# Reshaping a minibinder against TssD

The surface covered by this binder was mostly a patch of β-strands and their neighboring loops on TssD, the tube protein of a type VI secretion system from Aquimarina.

Target sequence: MIQGTLDLDGESIKVVNYHYLITQGTDHNGMVHSSPVAGKITVSLEVTKAQDTMLNDWALSRTATKKGELHIMDSKGMQVRKKIGFDFGYCVRYEDSMETEGTSQNIVRIVISCGQVGFGDAAKHENNWPQVRQN

Starting minibinder, 83 residues: SLRYTIEEAREIFERALAGSDEAAMAFITELLFQAAAAGHDPEFEHPGNLEDPDATEESWRRQFRRDFERFLESIERAQRAAQ

Modelled complex:
């Protein structure tokens, strides 16, 4: 079974599903080894009451930006399969789930619009595939 | 314009993915930049699914390959429409 967490404001929030969309970023310049990217990250989160309050406050703010990191881990090895870091993230959508019966699970779905998105550790990943060589 | 043919892009993607998901994403990012410079409106979309209790590393790789193929098809379609 695969595990996901979102590290945000010192909280480690359980991720039950994720989806991301990336595009060419327009507000980044000067990076030699990586192209700037921007994006939207949608996550479904299993939240505590305190975490729900923080996310709701973030969603209501017009100016609050946050930095965070989504971790997807192999359930066997505790090995990180995928890291997705973002900066200058705005919470542009917040949806709460309603439970109809039984144990209350507070599932919140948010959309984060981010000015910077990065994958993995920046220092180790930039150019490990074949290039067409010119004479 | 793209520096690679569609077939070359597939080969590079598979080699990168065999190394790591991050290497594959770095290549996708390069293709995003090249497609945008060629006047297309590129987006790469990856739906994850952690709710599936049967999800495995291999099922994620299959999904990642499908996402990449959809991305390539959109670029190829845009290139043909410009002809």
């Amino acid at each position: 079974m695969i595990q996901g967490t979102l590290d945000l404001d010192g909280e480690s929030i359980k991720v039950v599903n994720y989806h991301y969309l990336i595009t060419q970023g327009t507000d980044h310049n000067g990076m030699v080894h990586s192209s700037p990217v921007a994006g939207k990250i949608t996550v479904s989160l299993e939240v505590t009451k305190a975490q729900d309050t923080m996310l709701n406050d973030w969603a209501l703010s017009r100016t609050a930006t946050k930095k965070g990191e989504l971790h997807i881990m192999d359930s066997k090895g505790m090995q990180v399969r995928k890291k997705i870091g973002f900066d200058f993230g705005y919470c542009v959508r917040y949806e709460d789930s309603m439970e109809t019966e039984g144990t209350s699970q507070n599932i919140v779905r948010i959309v984060i619009s981010c000015g910077q998105v990065g994958f993995g550790d920046a220092a180790k990943h930039e150019n490990n595939w074949p290039q067409v060589r010119q004479n | 314009s793209l520096r690679y043919t569609i077939e070359e892009a597939r080969e590079i993607f598979e080699r990168a993915l065999a190394g790591s998901d991050e290497a594959a994403m770095a290549f996708i990012t390069e293709l995003l930049f090249q497609a945008a410079a060629a006047g297309h409106d590129p987006e790469f979309e990856h739906p994850g699914n952690l709710e599936d209790p049967d999800a495995t590393e291999e099922s994620w790789r299959r999904q990642f390959r499908r996402d990449f193929e959809r991305f390539l098809e959109s670029i190829e379609r845009a290139q043909r429409a410009a002809q």

The binder laid a short strand along the target's strand from Tyr18 to Ile22, with helices and a loop touching the surface on either side. All structures and binding outcomes here were computed, not measured. Each step made swaps in the working design, the best binder so far, and was compared with it.

## 1. Arg15 to Gln and Ala36 to Ile

For binding to the target, these swaps were predicted to be strongly detrimental. Arg15 had rested against the target's Pro130, and Ala36 against its Gln24. The variant could not be placed reliably, leaving its contacts unknown. Branched isoleucine may have suited the helix poorly, but either swap could have been responsible.

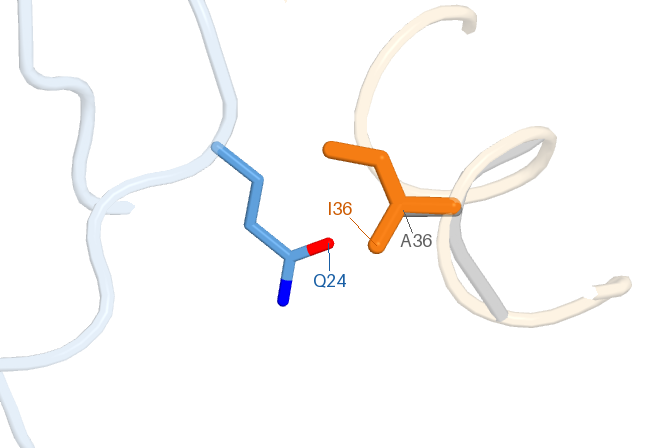
Ala36 to Ile, overlaid on the earlier pose near target Gln24, with the old side chain gray, the new one orange and target residues blue. These views use one predicted model apiece and draw its polar contacts as dashes; only those that persist from model to model count as bonds in the text.

## 2. Ala36 to Leu and Glu43 to Phe

Carrying these swaps, the binder was expected to bind far worse than the working design, and its position was uncertain. Leucine suits helices, so its bulk beside the target's Gln24 was the likelier problem at 36. Phenylalanine also replaced a flexible, charged side chain that had lain across the target's Leu21 and Thr23.

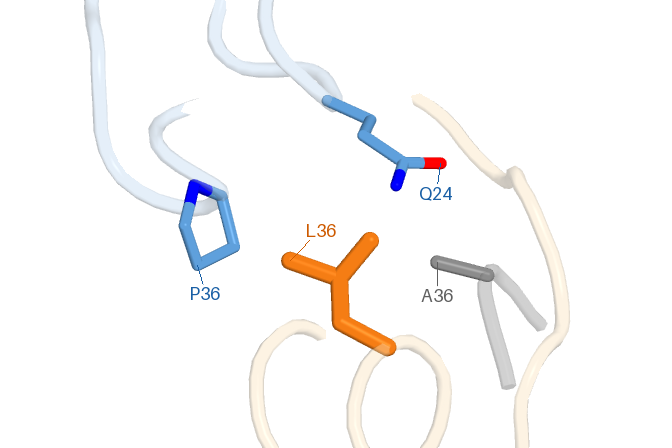
Ala36 to Leu, near target Gln24 and Pro36.

## 3. Pro42 to Val and Leu50 to Ala

Our model suggested that this pair greatly hindered recognition of the target, and it found no dependable pose. Pro42 had only grazed the target, whereas loop residue Leu50 had nestled among its Ile2, Val15, Val16, Tyr18 and Ile72. Alanine probably left that hydrophobic pocket underfilled.

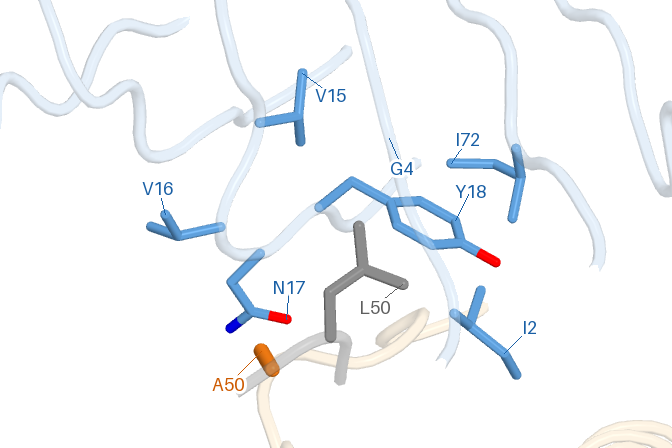
Leu50 to Ala, overlaid on the earlier pose among target Ile2, Val15, Val16, Tyr18 and Ile72.

## 4. Ala26 to Leu and Phe44 to Ala

With these swaps made, the working design remained the better predicted binder. Ala26 had touched the target's Trp129. Phe44, in the binder's strand, had covered the target's Tyr20 and Ile22 and shared a backbone hydrogen bond with the latter. Alanine could offer that bond but little nonpolar cover, which may explain the loss, though no clear pose emerged.

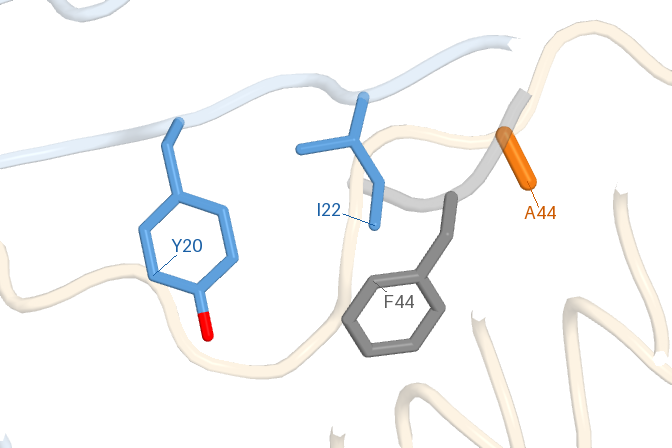
Phe44 to Ala, overlaid on the earlier pose beside target Tyr20 and Ile22.

## 5. Asp21 to Pro and His46 to Phe

After these swaps, the predicted affinity was much lower and the binding mode unresolved. Asp21, in the second helix, had formed a salt bridge with the target's Arg81. His46 had hydrogen-bonded to the target's Tyr18 and Lys82. Phenylalanine kept a ring but lacked histidine's polar nitrogens, while proline may have disturbed the helix.

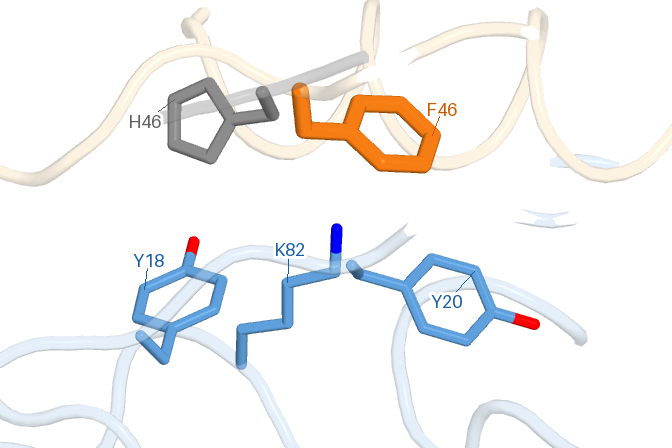
His46 to Phe, near target Tyr18, Tyr20 and Lys82.

## 6. Gly48 to Leu and Glu51 to Tyr

Introduced into the working design, these swaps produced a large loss in predicted binding. Gly48 had paired through its backbone with the target's Tyr18, and Glu51 had leaned on its Val16 from the following loop. With no trustworthy pose for the variant, the contacts did not explain the loss.

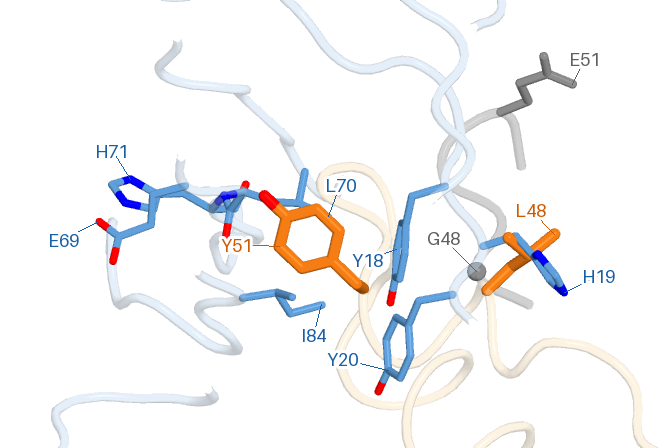
Gly48 to Leu and Glu51 to Tyr, overlaid on the earlier pose with target Tyr18, His19, Tyr20 and His71.

## 7. Leu50 to Ala and Glu57 to Val

For binding, this pair was computed to be detrimental, and the complex was poorly defined. Glu57, in the third helix, had touched the target's Arg81 and sat near the like charge of its Asp74. Valine removed that charge, but any relief apparently failed to offset shortening Leu50 in its pocket.

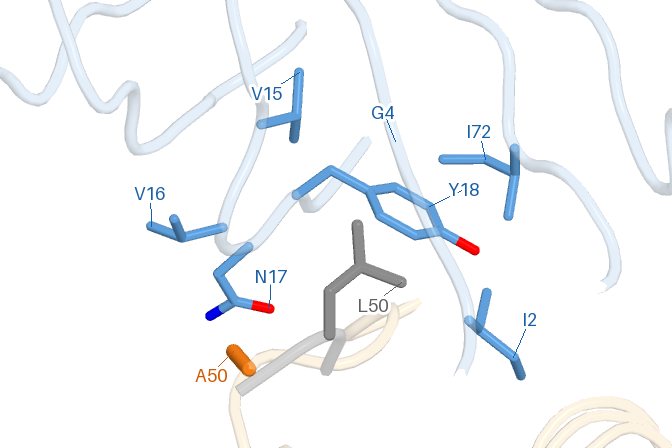
Leu50 to Ala, overlaid on the earlier pose with target Ile2, Val15, Val16, Tyr18 and Ile72.

## 8. Ala36 to Pro and Phe64 to Tyr

Carrying these swaps, the binder was predicted to bind much more weakly, with no settled placement. Proline lacks the backbone NH that a helix needs and may have distorted the turn facing the target's Gln24. Phe64 had made no lasting target contact, so any effect there was probably indirect.

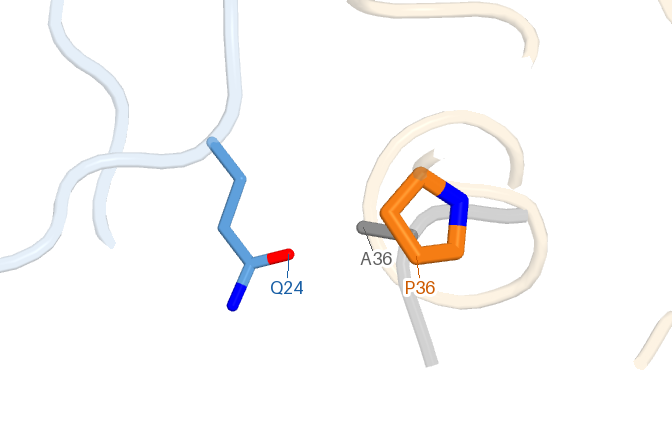
Ala36 to Pro, overlaid on the earlier pose next to target Gln24.

## 9. Glu30 to Asp and Ala55 to Gly

Our model suggested that these swaps hindered recognition, and it left the pose in doubt. Glu30 had hydrogen-bonded to the target's Trp129, which the shorter aspartate may not have reached. Ala55 had only brushed the target's Ile2, but glycine could have loosened its loop.

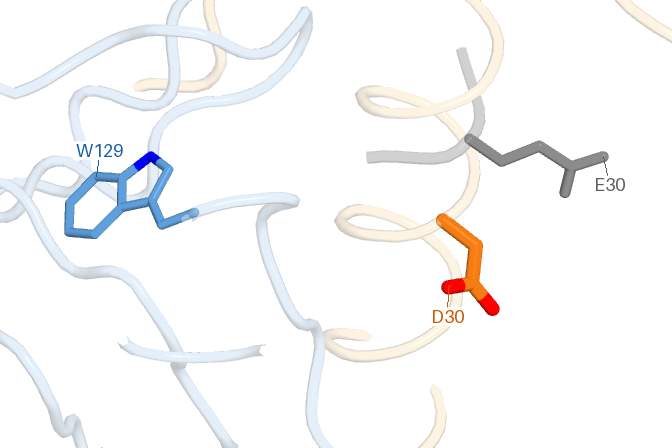
Glu30 to Asp, with target Trp129.

## 10. Ala26 to Leu and Glu45 to Asp

With this pair in place, the working design stayed the better predicted binder by a wide margin. Glu45 had hydrogen-bonded to the target's His19 and lain along its Leu21. Aspartate has less reach and favors strands less, and Leu26 may have crowded the target's Trp129. No firm pose separated these possibilities.

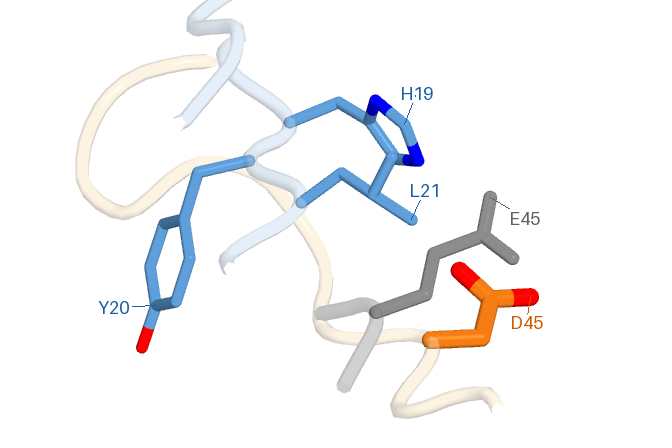
Glu45 to Asp, overlaid on the earlier pose by target His19, Tyr20 and Leu21.

## 11. Pro47 to Tyr and Ala55 to Val

After these swaps, the computed affinity was far lower, and the binder's location was unclear. Pro47 had sat against the target's His19, and Ala55 had lightly touched its Ile2. Both side chains grew, but the contacts did not reveal which mattered. The starting sequence remained the working design.

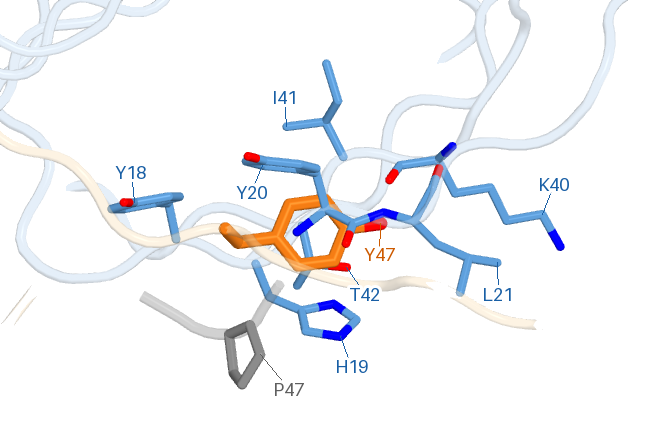
Pro47 to Tyr, overlaid on the earlier pose near target Tyr18, His19, Tyr20 and Leu21.

## 12. Asp21 to Trp and Gly48 to Met

Introduced into the working design, these swaps produced a large gain in predicted binding, and both were carried forward. Position 21 gave up its salt bridge to the target's Arg81, and tryptophan spread over the target's Lys82, Lys83, Ile84 and Phe119. A broad ring plausibly suited those nonpolar residues and the lysines' hydrocarbon stems. Met48 kept the backbone bond to the target's Tyr18 and added side-chain contact with it, so the loss in step 6 did not mean glycine was required.

Elsewhere, Pro42 and Leu50 gained backbone hydrogen bonds to the target's Thr23 and Val16, respectively, at opposite ends of the paired strand. Glu45 lost its bond to the target's His19, and Arg61 no longer sat near the like-charged target Arg81. Neither swap could be credited alone.

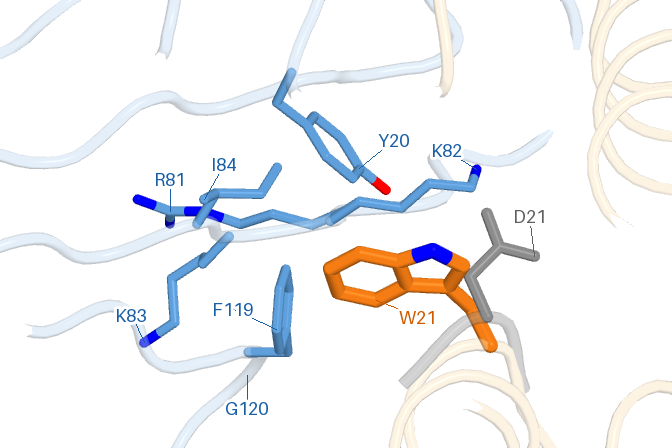
Asp21 to Trp, with target Arg81, Lys82, Lys83, Ile84 and Phe119.

## 13. Phe33 to Arg and Pro47 to Tyr

For binding to the target, this pair was predicted to be beneficial, and it joined the working design. In the second helix, Phe33 had touched the target's Gln24 and Val37, whereas Arg33 lay against Gln24 and Val32. Its long stem and charged tip may have suited this partly polar loop surface.

Tyr47 still met the target's His19 and, unlike proline, offered the strand a backbone NH. Glu45 regained its hydrogen bond to His19, and Trp60 formed one with the target's Tyr18. Tyr47 had also appeared in step 11, so its partner swap or the surrounding sequence probably explained the different outcome.

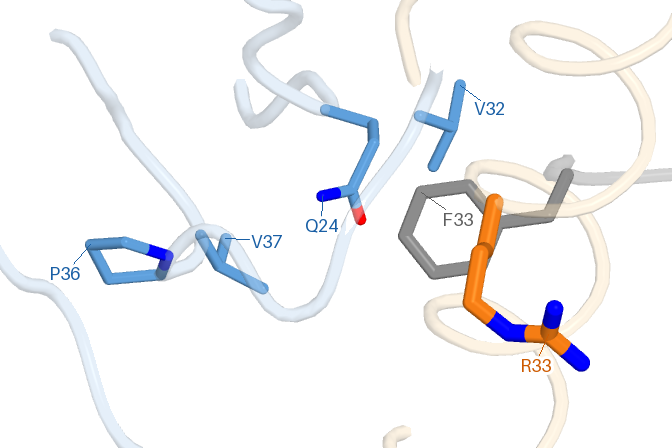
Phe33 to Arg, among target Gln24, Val32, Pro36 and Val37.

## 14. Pro42 to Ile and Tyr47 to Ser

Carrying these swaps, the binder was expected to bind much like the working design, which was retained. Ile42 kept the hydrogen bond to the target's Thr23, consistent with a bond made by the backbone. Ser47 still touched the target's His19. Phe44 lost contact with the target's Tyr20, while Phe27 gained contact with its Trp129.

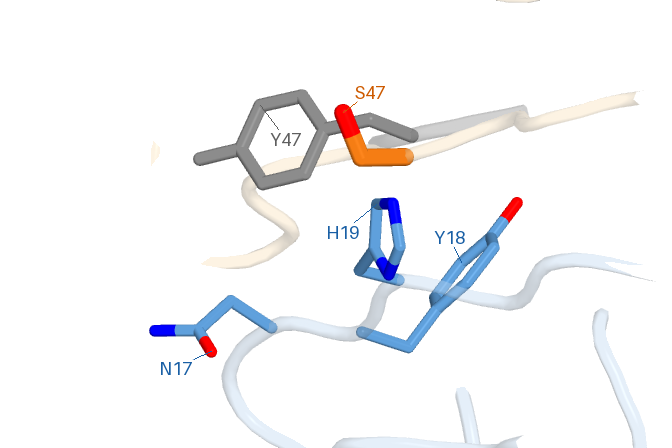
Tyr47 to Ser, beside target Asn17, Tyr18 and His19.

## 15. Thr29 to Phe and Tyr47 to Ile

Our model suggested that this pair hindered recognition, so it was set aside. Thr29, in the second helix, had touched the target's Val37, while Phe29 reached its Ile22 and Phe119 instead. Ile47 stayed against the target's His19. Both Leu32 and Pro42 lost their hold on the target's Thr23, although Glu43 now touched it. The bulky ring may have shifted this end of the interface, costing more than it added.

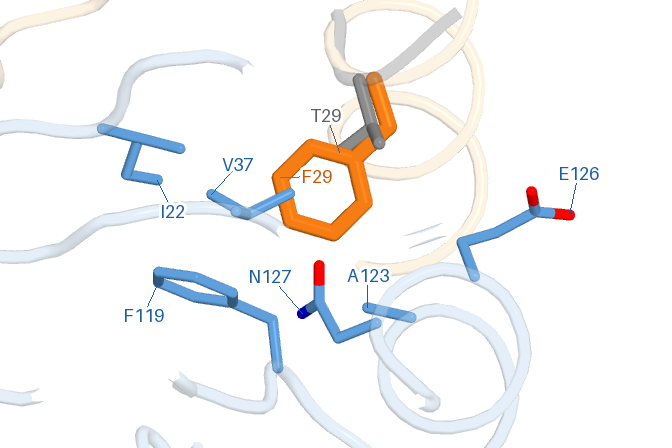
Thr29 to Phe, with target Ile22, Val37 and Phe119.

## 16. Gln34 to Glu and Tyr47 to Ser

With these swaps made, the working design was roughly matched in predicted binding and was kept. Neither residue at 34 made a persistent target contact. Ser47 again met the target's His19, and Phe44 again lost its Tyr20 contact. Together with step 14, this suggested that position 47 did not need a ring.

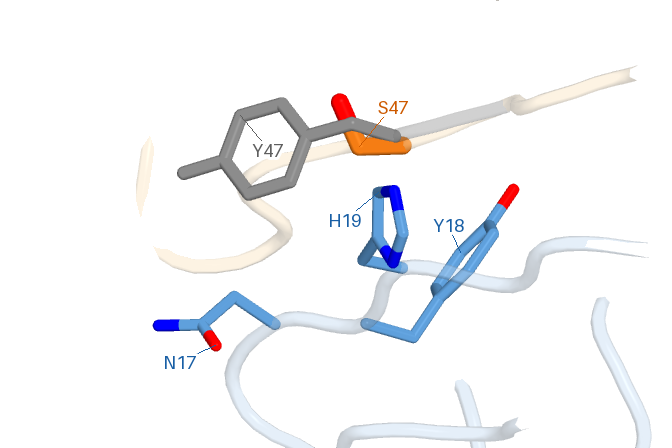
Tyr47 to Ser, shown with target Asn17, Tyr18 and His19.

## What the predictions favored

The best design came from step 13 and carried Trp21, Arg33, Tyr47 and Met48. It had a confidently modelled interface and was predicted to bind far better than the start.

Final sequence: SLRYTIEEAREIFERALAGSWEAAMAFITELLRQAAAAGHDPEFEHYMNLEDPDATEESWRRQFRRDFERFLESIERAQRAAQ

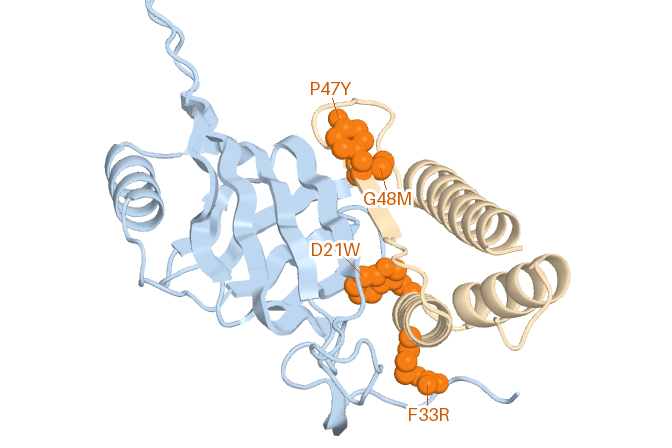
The final complex, with the target pale blue, the binder pale orange and the side chains changed from the start as orange spheres.

The predictions favored a binder that paired its backbone along the target from Val16 to Thr23. Along that stretch, they favored aromatic Phe44 over the target's Tyr20 and Ile22, long acidic Glu45 by its His19, hydrogen-bonding His46 and flexible Met48 by its Tyr18, and hydrophobic Leu50 in the pocket by its Ile2 and Val15. On the flanks, they favored a large aromatic at binder position 21 against the target's Ile84 and Phe119, arginine at 33 near its Gln24, and Trp60 against its Ile2 and Lys82. Binder positions 34, 42 and 47 tolerated some variation.

Since swaps always came in pairs, each preference remained an inference. The predictions argued against shortening the binder's Phe44, Glu45 or Leu50, adding bulk at 26, 29 or 36, and placing proline in the helix that faced the target.